A nanobody against a plant SUMO, one step at a time

A phenylalanine on a beta strand, next to a helix bearing lysines and alanines, is the landmark of this site on the small ubiquitin-related modifier (SUMO) of Erythranthe guttata. The binder is a 122-residue nanobody, numbered sequentially along the chain rather than by an antibody scheme. All structures and binding outcomes here are computational predictions, and none has been measured.

Target sequence: MSTSGEEENQKPIAQPGYVNIKVNSQDGKQVFFRINRNTPLKKLMCAYRAKESLDNSIVFLFNGGRIRETHTPDKLEMKDGDEIDAMSNQIGGATSTDHA

Starting nanobody: QVQLVESGGGLVQAGGSLRLSCAASGSEFSKYSYGWYRQAPGKQRELVAVIEDEDLLAYADSVEGRSTISSDNAKNTVYLQLSSLKPEDTAVYYCNAKDGDDFSEYNGLDYWGQGTQVTVSS

The predicted pose of the binder on its target:
Amino acid sequence: MSTSGEEENQKPIAQPGYVNIKVNSQDGKQVFFRINRNTPLKKLMCAYRAKESLDNSIVFLFNGGRIRETHTPDKLEMKDGDEIDAMSNQIGGATSTDHA
Amino acid sequence: QVQLVESGGGLVQAGGSLRLSCAASGSEFSKYSYGWYRQAPGKQRELVAVIEDEDLLAYADSVEGRSTISSDNAKNTVYLQLSSLKPEDTAVYYCNAKDGDDFSEYNGLDYWGQGTQVTVSS
């Protein structure tokens, strides 16, 4: 049988059916979400936008791919500690970026 | 229009625990997603925790692992349990309700309570 090599504290084991996801904001902050693996990620995206008082200008990326509202953590095979990047939809306007 | 009343704040020693309550009235409780925010003197209001239902919870970095948000639909009440309190947790804690109708395009319909003071002494 496969060996589980993680000697971490067993206390924070994710509940069956839930996954813990980190959402990275462009300002460097993180928000921690606990979400049911079968719940559409629309719920997380809406919560994040509402919390930030942002309209629908924010896109969400997982492993470099855009997340669709109908995706679930289970369908995207998300695991505890996985990260979603929340980014402004103005990425294409890089010419105004003062990247010295 | 939902009305929110916070309670449970007070003075507590560092390392202690508090349970804050937010009683919601005047509208259907399940129509909203609830959250707790806090504001320390001279600082901006910041997220503490959000609950949409049992399927989604969110916590800020500063309280992750030390806080639990929950709700009791029978009592129309949202709770925030804070443990291992630190002096930097001193703030006014506000309950927030956002209109979470099916479109998630809620926008601009935030409802706030008056806040409850939490003071953590060293």
């Amino acid at each position: 049988m496969s060996t589980s090599g993680e000697e971490e504290n067993q206390k924070p084991i994710a509940q069956p059916g839930y996954v813990n996801i980190k959402v990275n904001s462009q300002d460097g902050k993180q928000v921690f979400f606990r979400i049911n693996r079968n719940t559409p990620l629309k719920k997380l995206m809406c919560a994040y936008r509402a919390k930030e008082s942002l309209d629908n200008s924010i896109v969400f990326l997982f492993n470099g791919g855009r997340i669709r509202e109908t995706h679930t953590p289970d369908k995207l095979e998300m695991k505890d500690g996985d990260e979603i990047d929340a980014m402004s939809n103005q990425i294409g306007g890089a010419t105004s970026t003062d990247h010295a | 229009q939902v009305q929110l009343v916070e309670s449970g704040g007070g003075l507590v020693q560092a390392g202690g625990s508090l349970r804050l309550s937010c009683a919601a009235s005047g509208s259907e409780f399940s129509k909203y997603s609830y959250g707790w925010y806090r504001q320390a003197p001279g600082k901006q209001r910041e997220l503490v925790a959000v609950i949409e239902d049992e399927d989604l919870l969110a916590y800020a970095d500063s309280v992750e692992g030390r806080s639990t948000i929950s709700s009791d639909n029978a009592k129309n009440t949202v709770y925030l349990q804070l443990s291992s309190l630190k002096p930097e947790d001193t703030a006014v804690y506000y309950c927030n309700a956002k209109d979470g109708d099916d479109f998630s395009e809620y926008n601009g319909l935030d409802y706030w309570g008056q806040g409850t003071q939490v003071t953590v002494s060293s």

That landmark is the target's Phe33, and the nanobody meets it with CDR2. Binder residues Asp55, Leu57 and Tyr59 make backbone hydrogen bonds to the target's Asn36, Arg34 and Phe32, pairing up like an extra strand. Between them, Leu56 and Ala58 face Phe33, with Leu56 also touching the target's Ile35, Lys43 and Leu44. The binder's Glu52 rests against Lys43, and its Asp53 forms a salt bridge with that lysine. This design is the first incumbent, and each step mutates the incumbent and is compared with it.

The first step, E52Y/A58I in CDR2, leaves predicted binding about the same. Tyr52 lies against the target's Lys43 as the glutamate did, and Ile58, like the alanine, touches only Phe33. The larger side chains find no new partners, and Lys98 in CDR3 loses its contact with the target's Ala50. Neither mutation is kept.

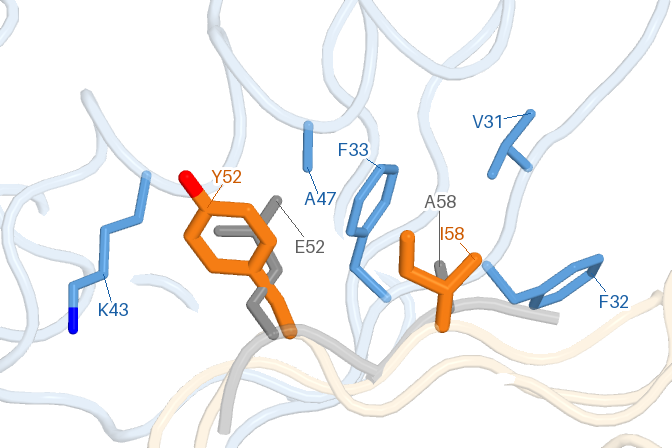
E52Y/A58I near the target's Phe33, Lys43 and Ala47, with old side chains in gray, new ones in orange and target residues in blue. Only one of the repeated predictions is pictured each time, with dashes for its possible hydrogen bonds; the text follows the consensus of the predictions, so the two can differ.

D55I is predicted to impair binding severely. Besides its backbone bond, Asp55 sits against the target's Asn36 and Thr39, and with isoleucine there the model cannot place the nanobody reliably. A branched hydrocarbon is probably a poor match for these polar neighbours.

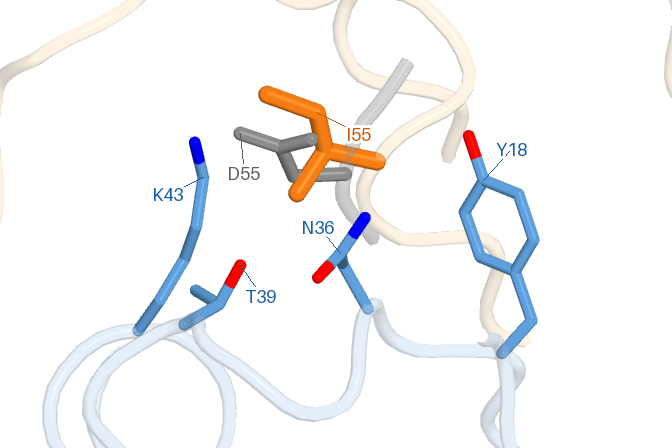
D55I beside the target's Asn36, Thr39 and Lys43.

With L56Y, the nanobody is much less likely to bind, by the model. Leu56 fills the space among the target's Phe33, Ile35, Lys43 and Leu44, and the variant has no dependable pose. A rigid ring tipped with a hydroxyl may simply not fit there.

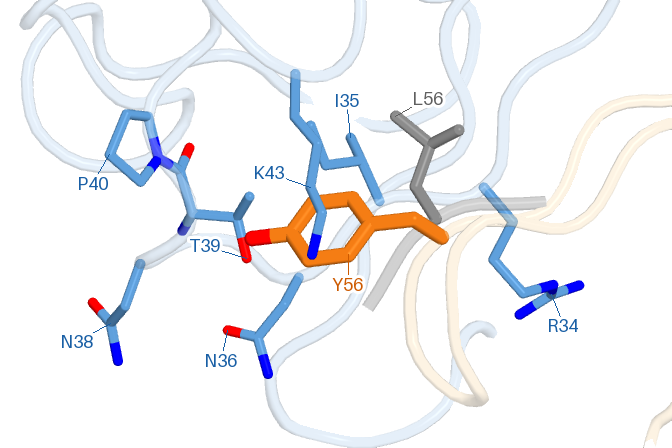
L56Y laid onto the earlier design's pose, near the target's Ile35, Thr39 and Lys43.

L56R is expected to reduce affinity sharply, and its docking is also uncertain. Arginine would bring a positive charge into the leucine's largely hydrophobic surroundings, right beside the target's Lys43. Leu56 stays.

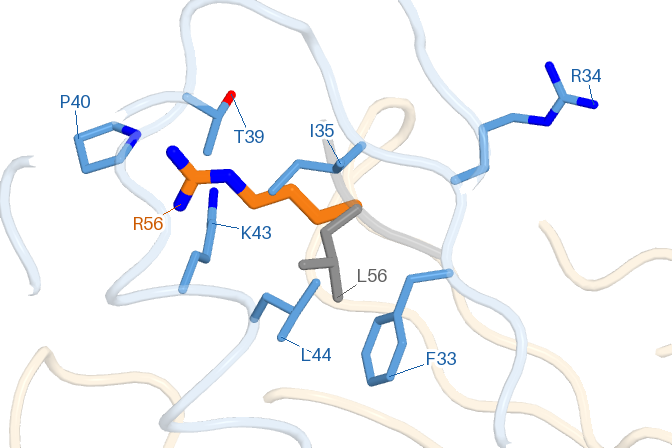
L56R superimposed on the earlier pose, among the target's Phe33, Ile35, Lys43 and Leu44.

S104N, in CDR3, is neither superior nor inferior by the score. Serine only grazes the target's Lys42 and Cys46, and so does asparagine, as suits a swap of small polar residues at the rim. The binder's Asp55 picks up another hydrogen bond to Asn36 without evident benefit, and the incumbent stands.

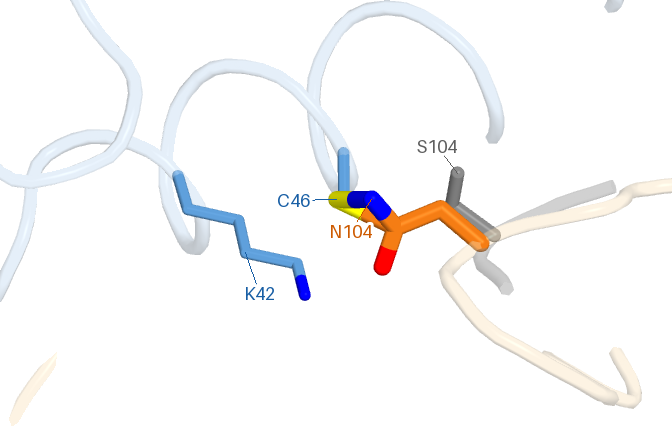
S104N by the target's Lys42 and Cys46, with the old binder laid onto the new pose.

L56H is expected to be a far weaker binder. No trustworthy complex emerges to replace the leucine's packing around the target's Phe33 and Ile35. Histidine is smaller than tyrosine but still flat and polar, which suggests that shape and polarity matter here as well as size.

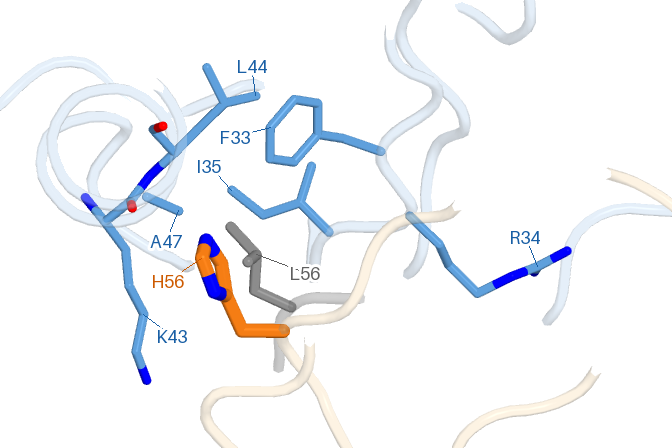
L56H placed on the earlier pose, with the target's Phe33, Ile35, Lys43 and Leu44.

D55Y is inferior by the score, though less drastically than the isoleucine. The binding mode is again unresolved, so I can only infer that a bulky ring substitutes poorly for a short carboxylate beside the target's Asn36 and Thr39.

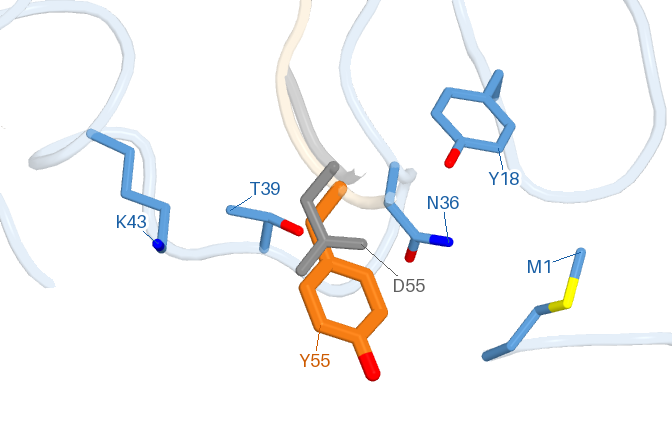
D55Y near the target's Tyr18, Asn36, Thr39 and Lys43.

Y59N, at the far end of the paired CDR2 segment, is predicted to impair binding. Tyr59 hydrogen bonds to the target's Phe32 through its backbone, which asparagine could also do, yet the variant cannot be positioned with confidence. The contacts do not explain the loss.

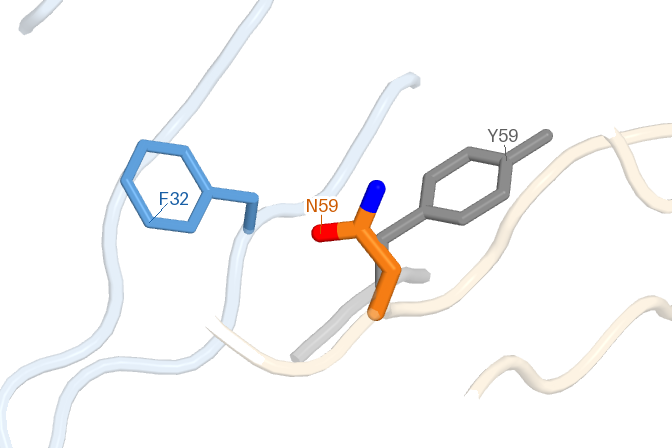
Y59N overlaid on the earlier pose, next to the target's Phe32.

E52K makes the nanobody less likely to bind, by the model, and leaves its placement in doubt. Glu52 lies against the target's Lys43, so reversing the charge plausibly sets two lysines repelling each other. The starting design remains the incumbent.

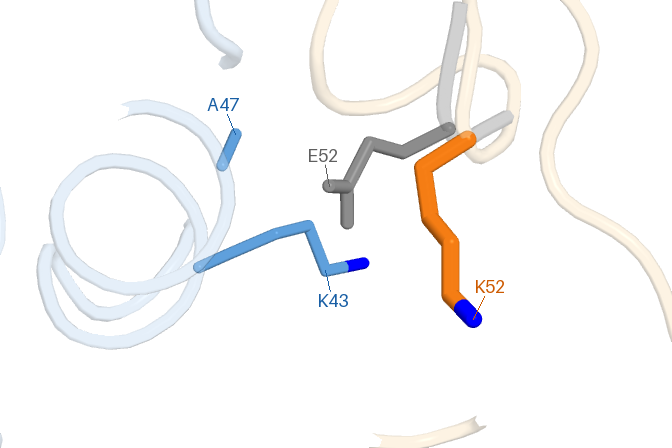
E52K with the target's Lys43 and Ala47.

A58M is expected to enhance affinity greatly. Where alanine touches only the target's Phe33, methionine also reaches Val31 on the strand and Ala47 and Lys51 on the helix. The binder's Phe103, in CDR3, gains a contact with Ala50 too. A long, flexible, unbranched side chain seems able to fill the groove between strand and helix, a reach that isoleucine did not show in the first step. This design becomes the incumbent.

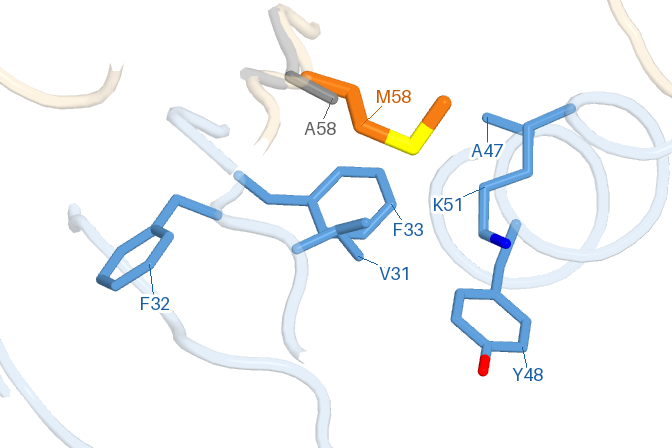
A58M among the target's Val31, Phe33, Ala47 and Lys51.

On this background, L57P is predicted to impair binding heavily. Leu57 lies along the target's Arg34 and pairs with its backbone, whereas the proline variant has no credible docked arrangement. Proline lacks an amide hydrogen and constrains the chain, so it probably disrupts the strand pairing.

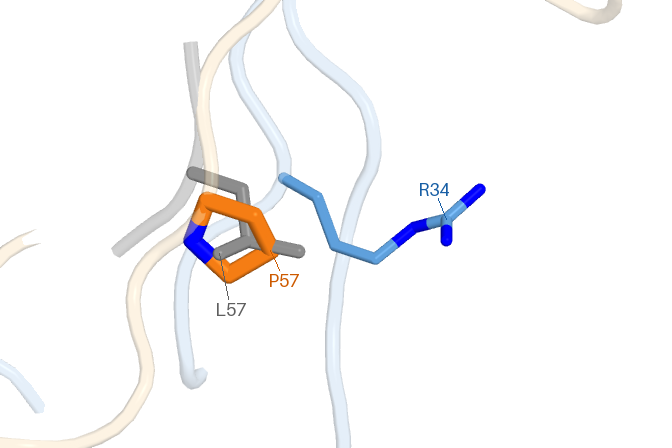
L57P set onto the earlier pose, opposite the target's Arg34.

L57P/F103L is far inferior by the score, with no reliable pose. In the incumbent, Phe103 covers the target's Cys46, Ala47 and Ala50 on the helix. Since the proline alone is already so costly, this says little about leucine at 103, except that it offers no rescue.

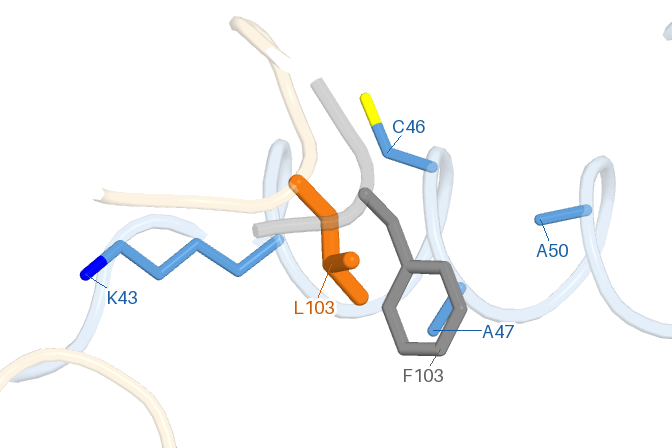
F103L near the target's Lys43, Cys46, Ala47 and Ala50.

L56P/Y106L is expected to be a much weaker binder, and the model settles on no convincing complex. It replaces both the leucine nestled against the target's Phe33 and a CDR3 tyrosine resting on its Ala50. I suspect the proline, given how position 56 has behaved, but the two effects cannot be separated.

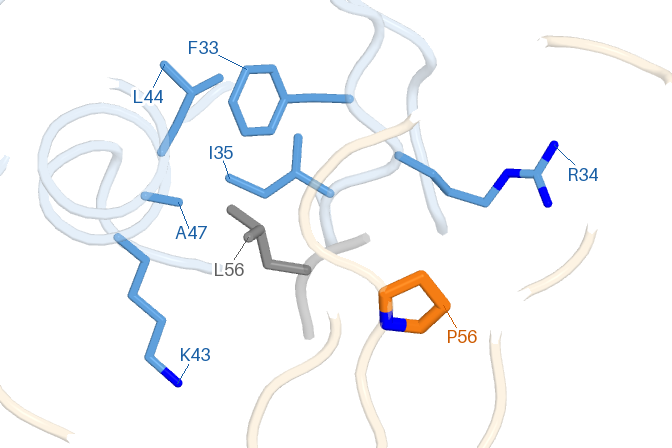
L56P mapped onto the earlier pose, near the target's Phe33, Ile35, Lys43 and Leu44.

S104W is expected to reduce affinity substantially. In the incumbent, Ser104 touches the target's Cys46, and tryptophan spreads over Cys46, Ala47 and Ala50. Meanwhile the binder's Phe103 loses its hold on Cys46 and Ala47. The indole appears to displace its neighbour from the helix, so more contact at one position need not mean a better interface.

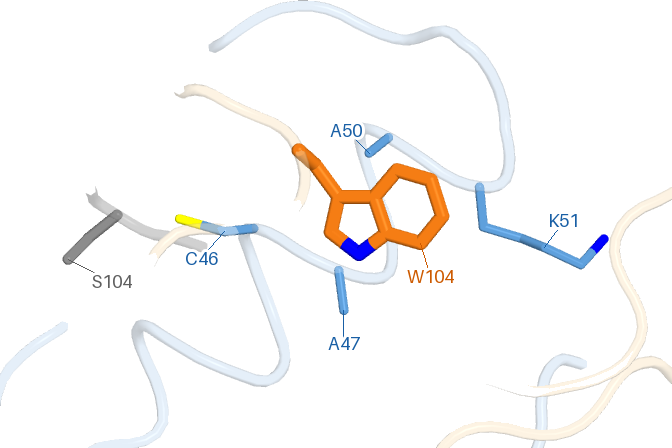
S104W against the target's Cys46, Ala47 and Ala50, with the old binder superimposed on the new pose.

D55M leaves the nanobody far less likely to bind, by the model. Methionine keeps the backbone bond to the target's Asn36 and leans on that residue, but gives up the Thr39 contact and the salt bridge that Asp55 makes to Lys43 in this incumbent. With isoleucine, tyrosine and methionine all unfavorable, the spot seems to want something small and polar, perhaps acidic.

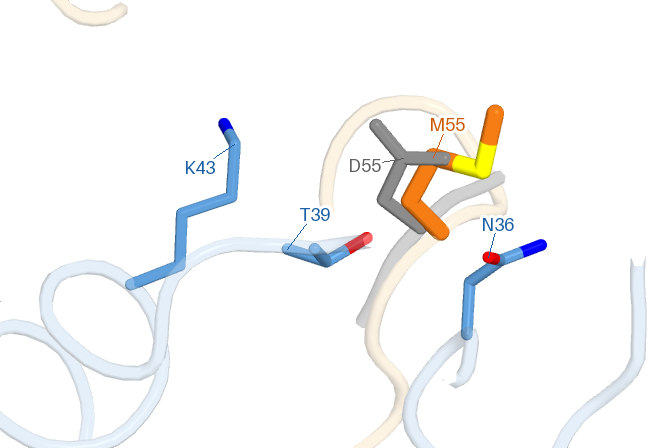
D55M alongside the target's Asn36, Thr39 and Lys43.

E52Y, now on its own and with Met58 in place, is predicted to improve binding. Position 52 shifts its contact from the target's Lys43 to Ala47, a small nonpolar surface suited to a ring. The binder's Asp55 trades its Lys43 salt bridge for extra hydrogen bonding and packing with Asn36, so that bridge appears dispensable, and Phe103 withdraws from Ala47 and Ala50. The same tyrosine brought no net gain when paired with Ile58, so its value may depend on what occupies 58. The incumbent now carries E52Y/A58M.

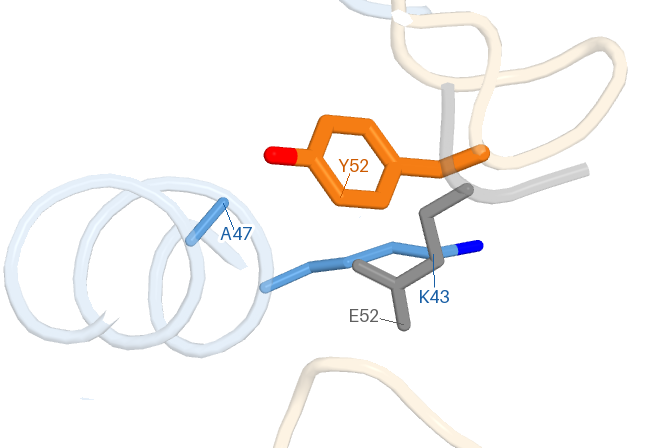
E52Y by the target's Lys43 and Ala47.

Y59Q is expected to be a weaker binder. The backbone bond to the target's Phe32 survives, so once more the contacts give no explanation. As both amides fare worse than tyrosine, the ring may help support the nanobody's own structure here.

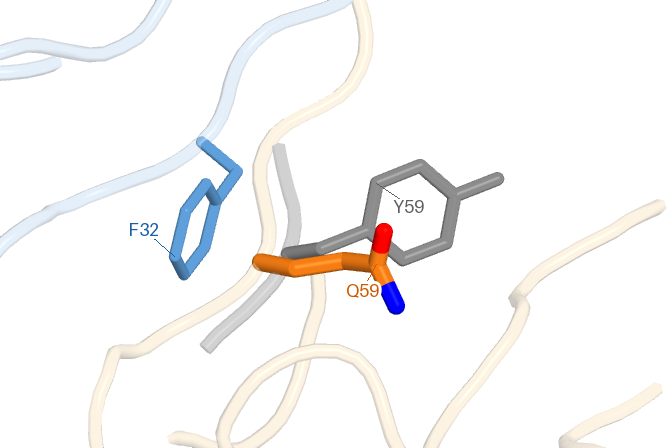
Y59Q next to the target's Phe32.

L56E is predicted to impair binding drastically, and the variant cannot be docked with any assurance. Although the target's Lys43 is close, glutamate would have to bury its charge against Phe33, Ile35 and Leu44, which is likely too costly. The leucine is retained.

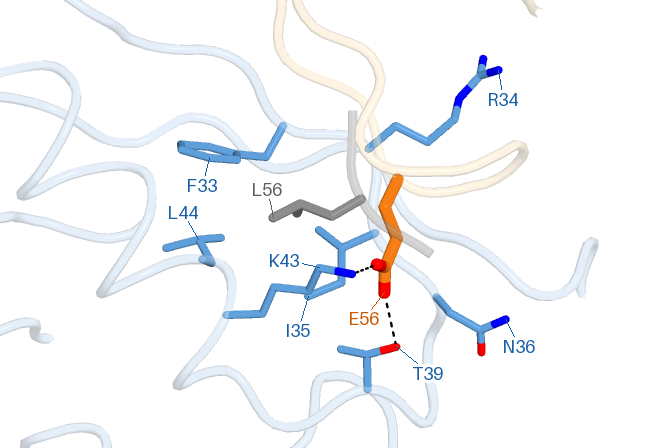
L56E among the target's Phe33, Ile35, Lys43 and Leu44.

L57F/F103Y is superior by the score. Phe57 preserves the backbone bond and packing with the target's Arg34 and adds a contact with Tyr18. In CDR3, Tyr103 stays on the target's Cys46 but no longer touches Lys43 as the phenylalanine did. The new aromatic contact is an attractive explanation, but neither mutation is tested alone, so the credit belongs to the pair. Both are carried forward.

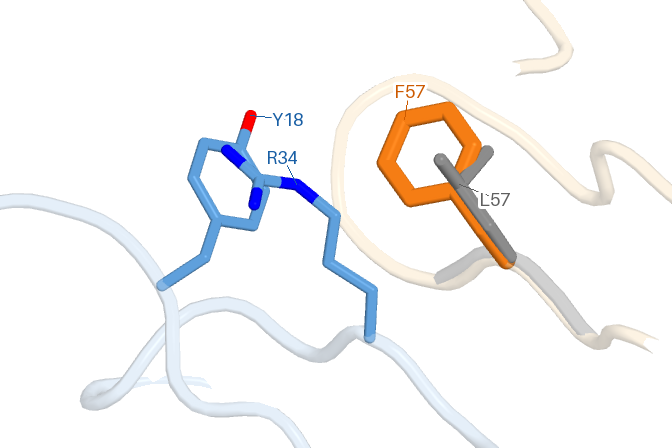
L57F with the target's Tyr18 and Arg34.

The best design of the run is therefore E52Y/L57F/A58M/F103Y. It has a confidently modelled interface and is expected to be a far stronger binder than the starting nanobody.

Final nanobody: QVQLVESGGGLVQAGGSLRLSCAASGSEFSKYSYGWYRQAPGKQRELVAVIYDEDLFMYADSVEGRSTISSDNAKNTVYLQLSSLKPEDTAVYYCNAKDGDDYSEYNGLDYWGQGTQVTVSS

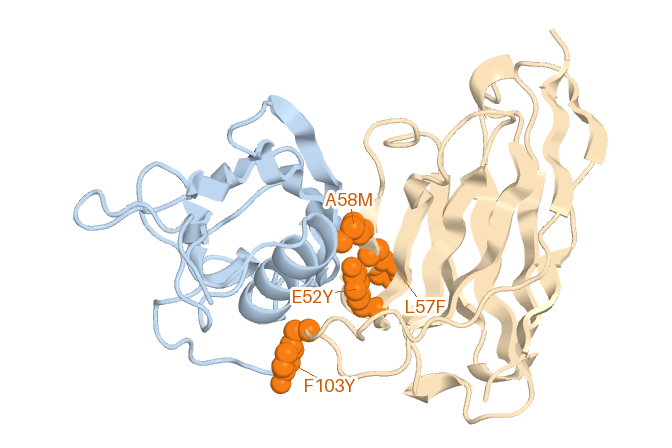
The whole final complex, with the target in pale blue, the binder in pale orange and the side chains that differ from the start as orange spheres.

For this target, the predictions favor a CDR2 that pairs with the strand from Phe32 to Asn36, through the backbone of binder positions 55, 57 and 59, while filling the groove beside Phe33. That means leucine at 56, where every replacement tried fares badly, and a long, flexible hydrophobe such as methionine at 58, the clearest single gain. They favor aspartate at 55 by the target's Asn36 and Thr39, tyrosine at 59, and, with Met58 present, tyrosine at 52 over the target's Ala47. Phenylalanine at 57 and tyrosine at 103 are supported as a pair, while the binder's Asp53 keeps its untested salt bridge to Lys43.

The predictions disfavor proline within the paired segment, rings or charges at 56, hydrophobic or bulky residues at 55, amides at 59, a lysine at 52 facing the target's Lys43, and a tryptophan at 104 that competes with its neighbour for the helix.